Student: The site on the toxin HipA mixes acidic side chains with an arginine and a few hydrophobic groups. How does a nanobody satisfy both kinds of charge and still pack closely?

The target sequence is MKKAKVFNFGNYTGELTEIEKGKKYQFNYSDEYNGSPISLTLPINQREYAFDEFPPFFEGLLPEGIQLDALLRKTKIDRNDFFSILIITGKDLVGSVTVEKAE

The starting nanobody is QVQLQESGGGLVQPGGSLRLSCTASESISSIFDIGWYRQISGKERELVARIYIRLGSTDYSDSVKGRFTITRDNTKNTVYLQMNSLKRGDTAVYYCNAYFRGGGLHQEIWGQGTQVTVSS

Backbone model:
């Protein structure tokens, strides 16, 4: 089970958990978080979200095209290991959200 | 399940031209990227040209830049490779390759290949 810290505009927002690679994920807003949602599809009035695939919002933050191809060649990460790709690019995502590995 | 069918290969003299076609069994707009690899006899498959459908950008290997052009026709679910100024070193089996989203994953598919032979 792998976990990532999620930040929005630099503020700790919640945690993304990979329970089963490719099949089961969870996103939880921190109890203390009352800022903007990370996505309009994930409003903060619901604190826990379960997914039967890698969450589309987070997949949409990943690199694409030539940048993705270069990353995969350099790192040897599988193209479908979206969680690992998210972690390694987590400080350089588009938009207001950043992600880092949880310890 | 998405399938790819190549056509347009054949025998051509050095300096000649060919146009390869790759037709997808489903809408090309559902594909992340699609392109062409080739396998020269005795070597590993290598990238020739690729189009990233959502981004609209293209990538070419150095060996074909300026000679080959990849384009698409969404109404026919087809990607074309125009190969100009062909050289003997372009002789290979050319394979269409695509990634599409299926079952929450990126699925890779290959065509069966089409032979291009450049010989006088």
């Amino acid at each position: 089970m792998k976990k990532a810290k999620v930040f929005n505009f630099g503020n700790y927002t919640g945690e993304l958990t990979e329970i089963e690679k490719g099949k089961k994920y969870q996103f939880n807003y921190s109890d203390e978080y009352n800022g903007s949602p990370i996505s309009l599809t994930l409003p903060i009035n619901q604190r826990e979200y379960a997914f039967d695939e890698f969450p589309p919002f987070f997949e949409g933050l990943l690199p694409e095209g030539i940048q993705l191809d270069a990353l995969l060649r350099k790192t040897k990460i599988d193209r479908n290991d979206f969680f690992s790709i998210l972690i390694i690019t987590g400080k350089d995502l588009v938009g207001s959200v950043t992600v880092e590995k949880a310890e | 399940q998405v399938q790819l069918q190549e056509s347009g290969g054949g025998l051509v003299q050095p300096g000649g031209s060919l146009r390869l076609s790759c037709t997808a069994s489903e809408s090309i707009s559902s594909i992340f990227d699609i392109g062409w690899y080739r396998q020269i006899s005795g070597k590993e498959r290598e990238l020739v040209a690729r189009i990233y459908i959502r981004l609209g950008s293209t990538d070419y290997s150095d060996s074909v830049k300026g000679r080959f052009t990849i384009t698409r026709d969404n109404t026919k679910n087809t990607v074309y490779l125009q190969m100009n100024s062909l050289k003997r070193g372009d002789t290979a089996v050319y394979y269409c390759n695509a990634y599409f989203r299926g079952g929450g994953l990126h699925q890779e598919i290959w065509g069966q290949g089409t032979q291009v032979t450049v010989s006088s």

Tutor: We can follow that through substitutions in the nanobody, each round building on the template, the best design so far. All structures and binding outcomes here are computed estimates, and none has been measured. Numbering runs sequentially along each chain, without an antibody scheme.

Student: The first round makes F32P in CDR1 and T58V in CDR2. F32 grazes the target's R79, and T58 grazes its I66. Does the pair improve complementarity?

Tutor: No, predicted binding worsens sharply, and no reliable pose emerges. Such marginal contacts don't explain that, though proline might distort CDR1.

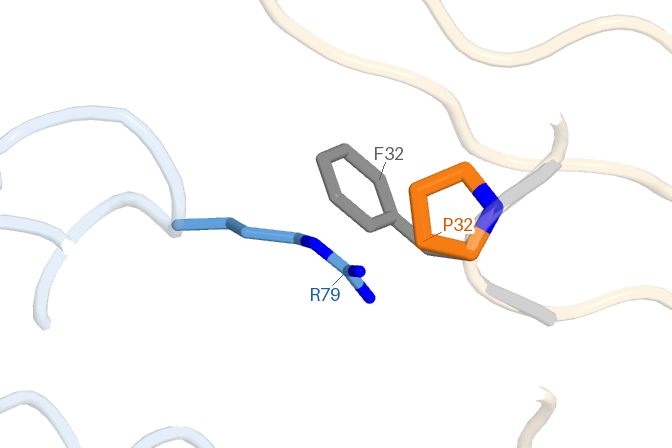
F32P overlaid on the template's pose near R79, with the old side chain gray, the new one orange and target residues blue. These views use one predicted model apiece and draw its polar contacts as dashes; the text follows the consensus of the predictions, so the two can differ.

Student: Imagine a version differing only by Y52N and L55K in CDR2. Y52 lies against the target's G65 and I66 and hydrogen-bonds to its D69, while L55 rests on its E64. How would affinity compare?

Tutor: Predicted affinity is far lower, with no dependable placement. Lysine could in principle pair with E64, but giving up aromatic and hydrophobic packing together probably costs more.

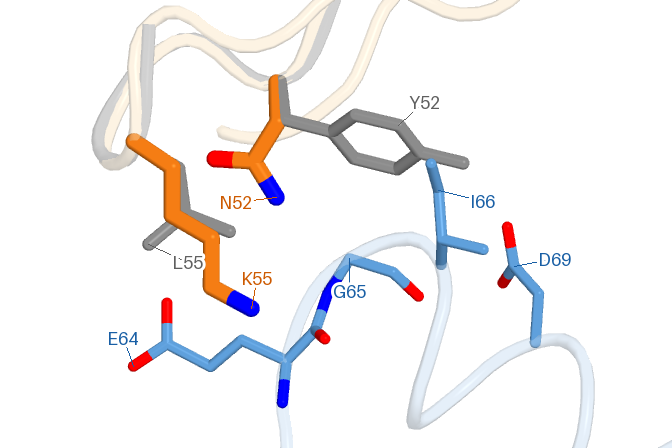
Y52N and L55K overlaid near the target's E64, G65, I66 and D69.

Student: Would I regret ordering L55F with G104I? L55 contacts the target's E64, and G104, in CDR3, just brushes its E53 and F82.

Tutor: Probably; modelled binding gets much worse, and the pose is uncertain. Both add bulk, and the loop may need glycine's flexibility, but neither is tested alone.

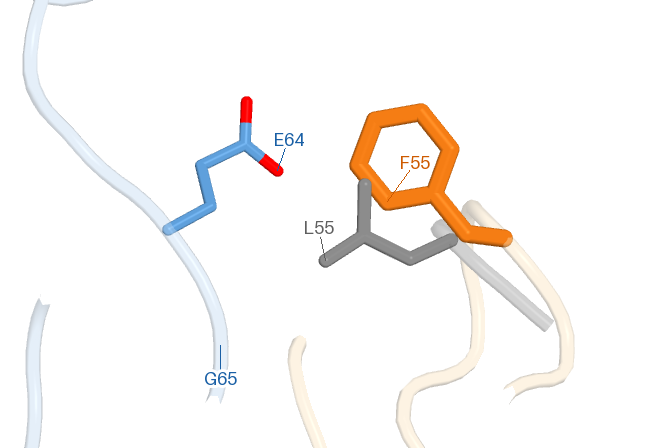
L55F overlaid near the target's E64 and G65.

Student: The binder's D59, in CDR2, sits against the target's I66, and Y99, in CDR3, against its R79. Do D59N and Y99W improve the fit?

Tutor: Yes, predicted binding improves, and both enter the template. N59 still meets I66, and W99 still meets R79. Asparagine removes a charge beside a hydrophobic group, while tryptophan offers arginine a broader aromatic face. Either could account for the gain.

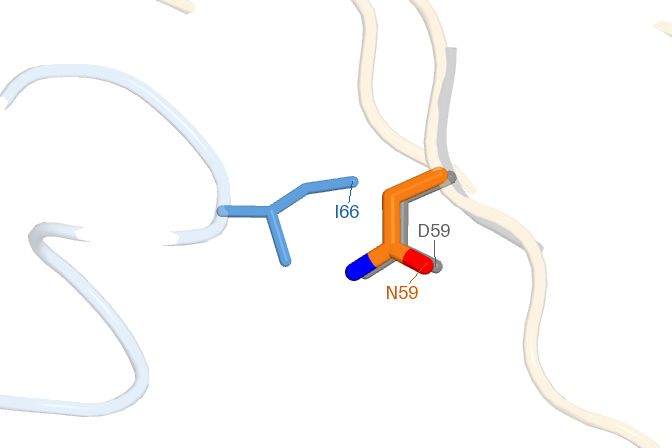
D59N beside the target's I66.

Student: Suppose we make R50K in CDR2 and R101K in CDR3. R50 hardly reaches the target's D69, while R101 forms salt bridges with its E53 and E59. What happens to affinity?

Tutor: It is predicted to be higher, so both carry forward. K50 now makes a salt bridge with D69, and K101 keeps the bridges to E53 and E59. The binder's Y52 gains packing against D69, while its H106 loses a hydrogen bond to the target's E59. The new bridge is a plausible reason, although the two lysines arrive together.

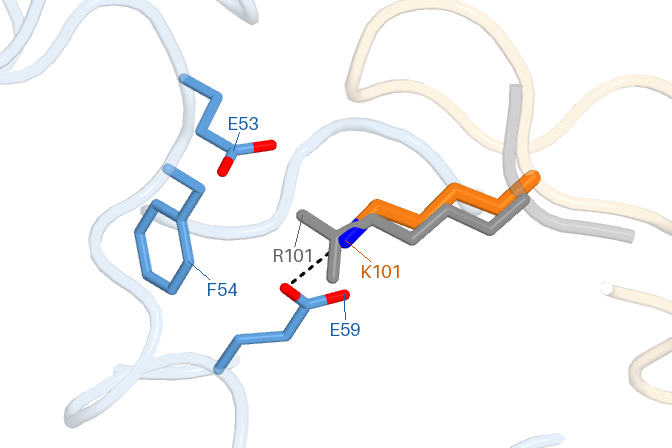
R101K with the target's E53, F54 and E59.

Student: Would D33S with G104Y be a regrettable order? D33, in CDR1, pairs with the target's R79 but sits near its like-charged D69. G104 only skims its E53 and F82.

Tutor: Probably; predicted binding falls steeply, with no convincing pose. Serine would relieve the repulsion but forfeit the salt bridge, and tyrosine may crowd the space glycine leaves.

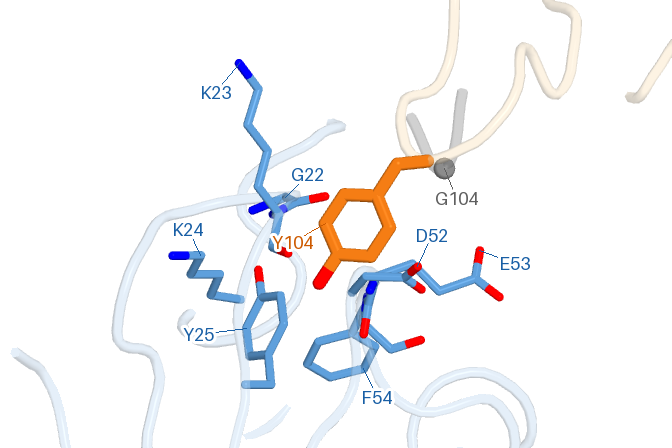
G104Y overlaid near the target's G22, K23, K24, Y25, D52, E53 and F54.

Student: In CDR3, W99 leans on the target's R79 and L105 on its N80. Do W99L and L105N make a better match?

Tutor: No, computed binding is much worse, and the binder has no clear placement. Leucine lacks a ring to lay against arginine, and asparagine offers less nonpolar surface at 105, so both may weaken packing.

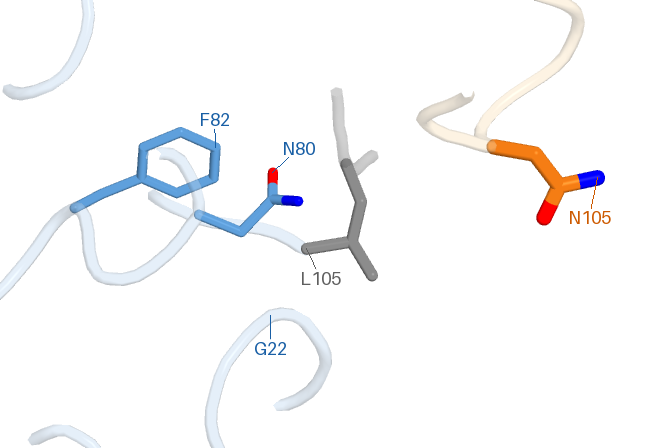
L105N overlaid near the target's G22, N80 and F82.

Student: Picture W99Q with K101N, replacing the ring against the target's R79 and the lysine bridging its E53 and E59. Where does affinity land?

Tutor: Far below the template's, by prediction, and without a trustworthy pose. Neutral amides can hydrogen-bond, but they probably replace neither an aromatic face nor a positive charge between glutamates.

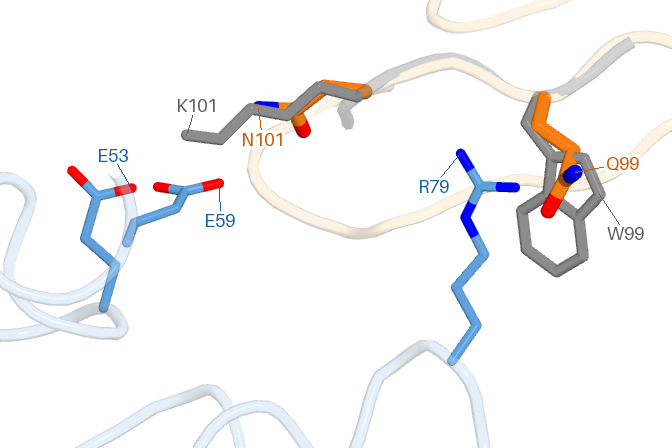
W99Q and K101N overlaid near the target's E53, E59 and R79.

Student: Would I be sorry to order D33W and Y52E? D33 bridges to the target's R79, and Y52 covers its G65, I66 and D69.

Tutor: Probably; binding is expected to be much poorer, and no pose is well supported. The bridge cannot form, and glutamate would put a negative charge near D69, which likely compounds the lost packing.

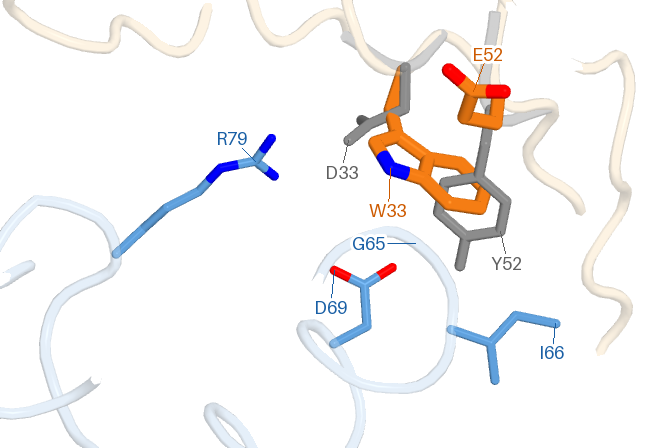
D33W and Y52E overlaid near the target's G65, I66, D69 and R79.

Student: D33 lies between the target's R79 and D69, and N59 touches its I66. Do D33R and N59D improve complementarity?

Tutor: No, predicted binding drops heavily, leaving the pose unresolved. Arginine might suit D69, but it would face R79 with a like charge. Aspartate at binder position 59 is tolerated in the starting design, so I suspect D33R more.

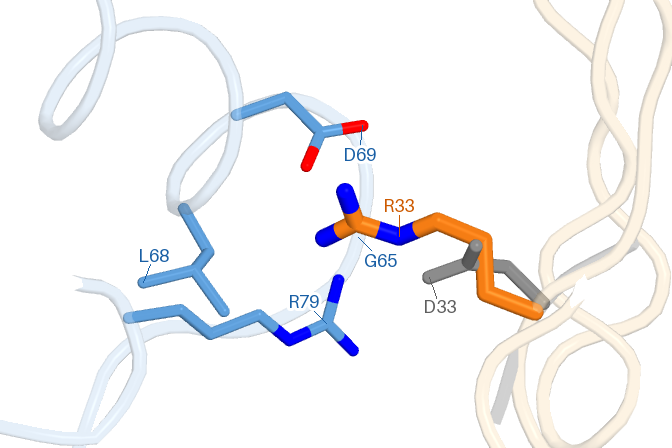
D33R overlaid near the target's G65, L68, D69 and R79.

Student: Imagine K50M with Y52A. Both old residues engage the target's D69, and Y52 also packs against its G65 and I66. How does affinity compare?

Tutor: It is predicted to be far lower. M50 settles against G65, A52 scarcely reaches that residue, and the binder's H106 regains its hydrogen bond to the target's E59. Those contacts apparently cannot make up for leaving D69 without its partners and removing the ring.

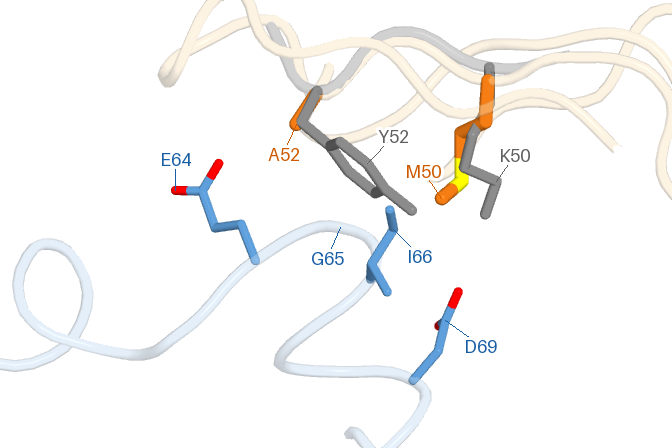
K50M and Y52A near the target's E64, G65, I66 and D69, with the old binder laid onto the new pose.

Student: K50 pairs with the target's D69, and L105 rests on its N80. Would I regret K50L with L105Q?

Tutor: Probably; the modelled binding is much weaker, with no credible pose. Leucine cannot form the salt bridge, and glutamine turns a hydrophobic contact polar. Either may contribute.

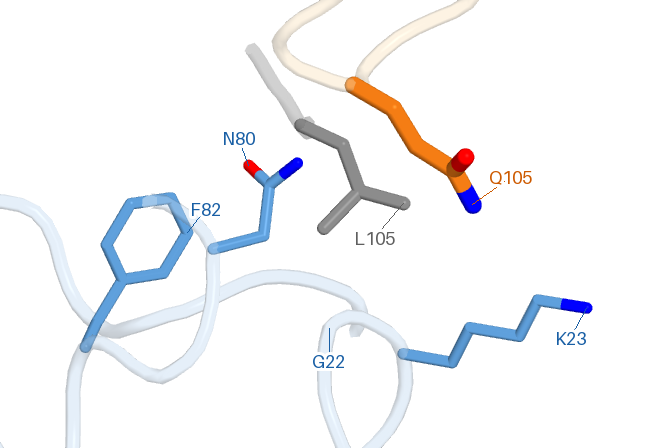
L105Q overlaid near the target's G22, K23, N80 and F82.

Student: Do Y52S and W99E fit better than the rings they replace, one over the target's G65, I66 and D69, the other against its R79?

Tutor: No, predicted binding worsens greatly, and the placement is unreliable. Serine keeps a hydroxyl but lacks tyrosine's reach. Glutamate could attract R79, yet that seems insufficient with both rings gone.

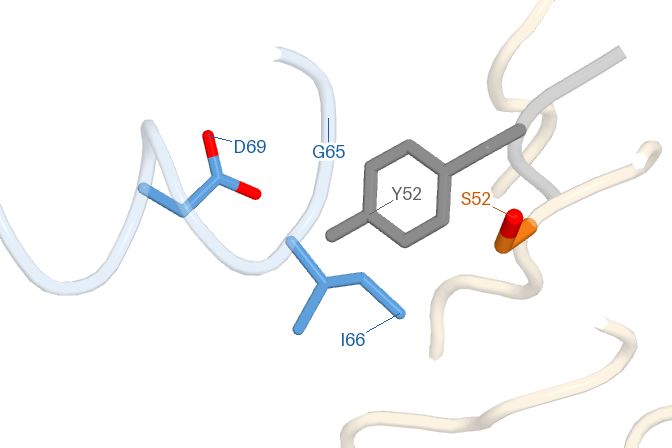
Y52S beside the target's G65, I66 and D69.

Student: Take a version with K50R and L105S, altering the bridge to the target's D69 and the packing on its N80. What is its affinity like?

Tutor: Much lower in the prediction, with no settled pose. Earlier templates tolerate arginine at 50, which points toward serine, perhaps too small and polar to stand in for leucine.

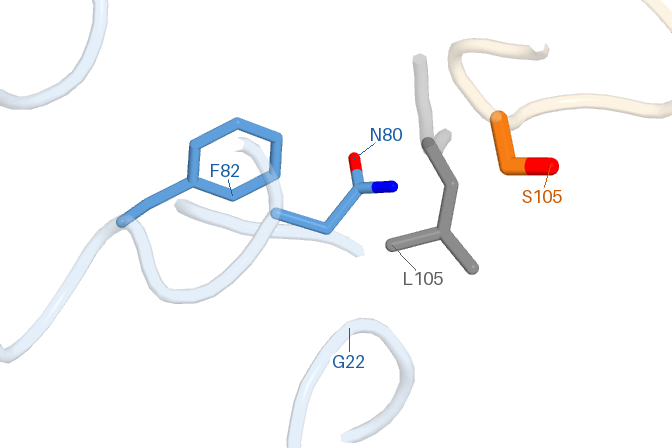
L105S overlaid near the target's G22, N80 and F82.

Student: I34, in CDR1, has no consistent target contact, while Y52 packs around the target's G65, I66 and D69. Would I regret I34A with Y52R?

Tutor: Probably; computed binding deteriorates badly, and no pose is dependable. Arginine complements D69 in charge but may not reproduce tyrosine's fit. Shrinking I34 could also loosen the nanobody's own core.

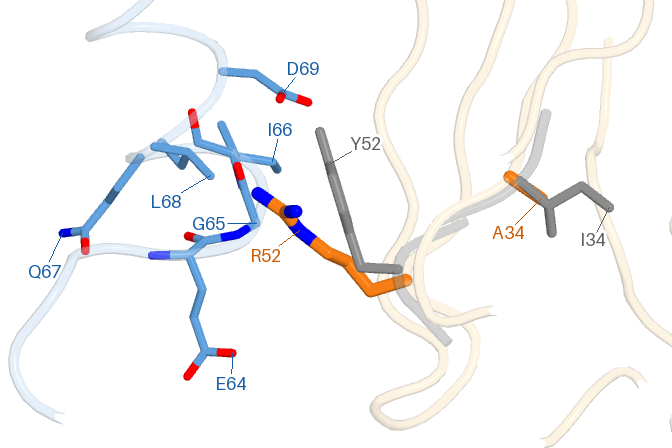
I34A and Y52R overlaid near the target's E64, G65, I66, Q67 and D69.

Student: F32 lightly touches the target's R79, and L105 sits on its N80. Do F32Y and L105I improve the interface?

Tutor: No, predicted binding worsens, though less drastically. Y32 grazes the target's E59 and R79, and I105 still meets N80, but the binder's H106 stops packing against R79. Isoleucine's branching may shift its neighbor, although F32Y could also be responsible.

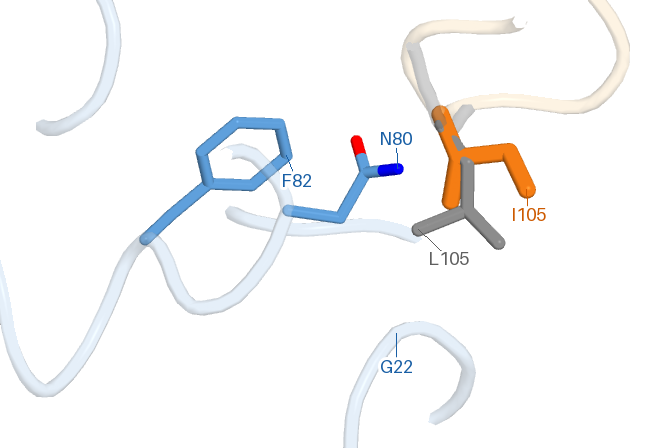
L105I beside the target's G22, N80 and F82.

Student: Suppose D33G and R54Q are the only differences. D33 pairs with the target's R79, and R54, in CDR2, with its E64. How would affinity compare?

Tutor: It is expected to be far lower, and the pose is undetermined. Each substitution removes a charged partner, so lost salt bridges are the likely cause.

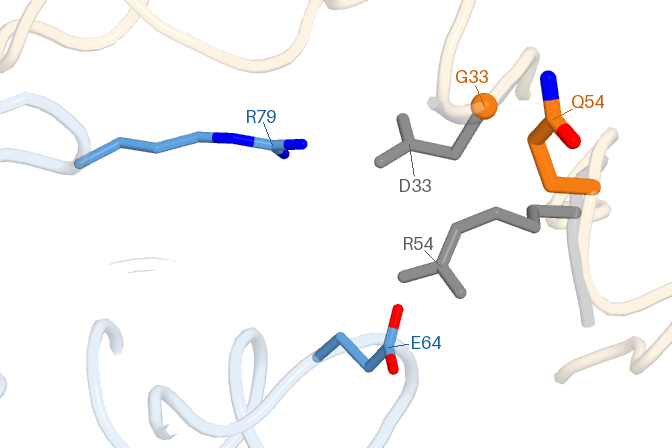
D33G and R54Q overlaid near the target's E64 and R79.

Student: Would I regret putting tyrosines where D33 bridges to the target's R79 and L105 meets its N80, making D33Y and L105Y?

Tutor: Probably; predicted binding suffers greatly, with no reliable placement. Tyrosine lacks aspartate's charge and may be too large for leucine's space.

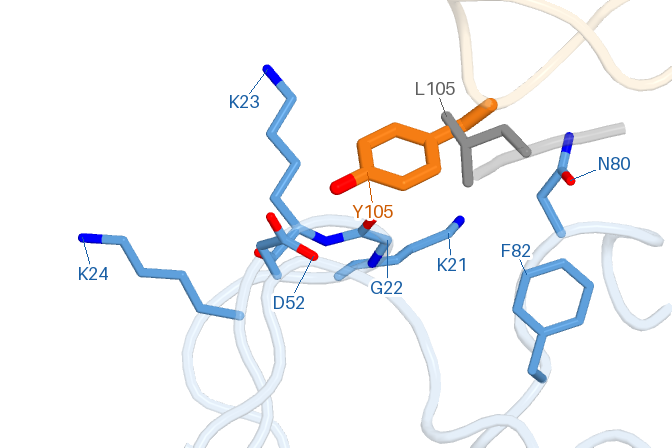
L105Y overlaid near the target's K21, G22, K23, N80 and F82.

Student: H106, in CDR3, hydrogen-bonds to the target's R79, packs against its R79 and F82, and makes a backbone hydrogen bond to its N80. Y52 covers its G65, I66 and D69. Do Y52K and H106F improve complementarity?

Tutor: No, modelled binding is far worse, and no convincing pose appears. Phenylalanine keeps a ring but loses histidine's hydrogen-bonding nitrogens, while lysine gives up the ring at 52. Either loss could matter.

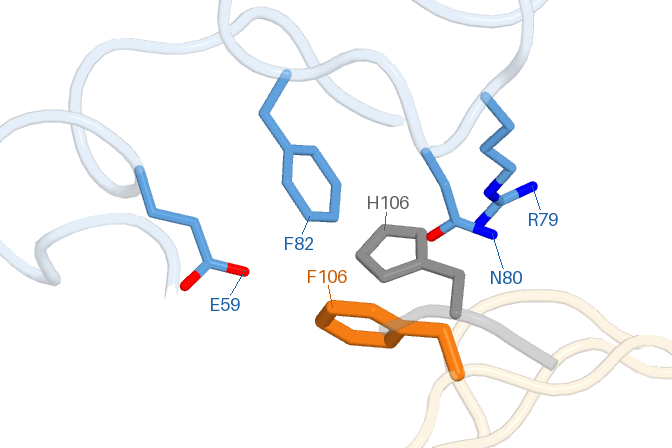
H106F overlaid near the target's E59, R79, N80 and F82.

Student: Which design comes out best overall?

Tutor: The one carrying R50K, D59N, Y99W and R101K. It is predicted to bind far better than the start, with a confidently modelled interface.

Its sequence is QVQLQESGGGLVQPGGSLRLSCTASESISSIFDIGWYRQISGKERELVAKIYIRLGSTNYSDSVKGRFTITRDNTKNTVYLQMNSLKRGDTAVYYCNAWFKGGGLHQEIWGQGTQVTVSS

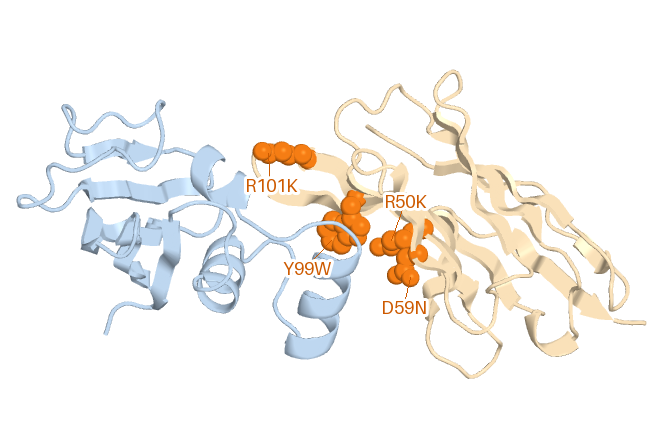
The final complex, with the target pale blue, the binder pale orange and side chains that differ from the start as orange spheres.

Student: So what does this target want from a binder?

Tutor: The predictions favor matching its charges locally: K50 for the target's D69, R54 for its E64, K101 for its E53 and E59, and an acidic D33 for its R79, even with D69 nearby. Around those pairs, they favor Y52 packing over the target's G65, I66 and D69, aromatic W99 and hydrogen-bonding H106 against its R79, leucines at 55 and 105 against its E64 and N80, and neutral N59 beside its I66.

They disfavor removing those charges, trading the rings at 52 and 99 for nonaromatic side chains, replacing L105, or adding bulk at G104. Since every round changes a pair of residues, each single-position preference remains an inference.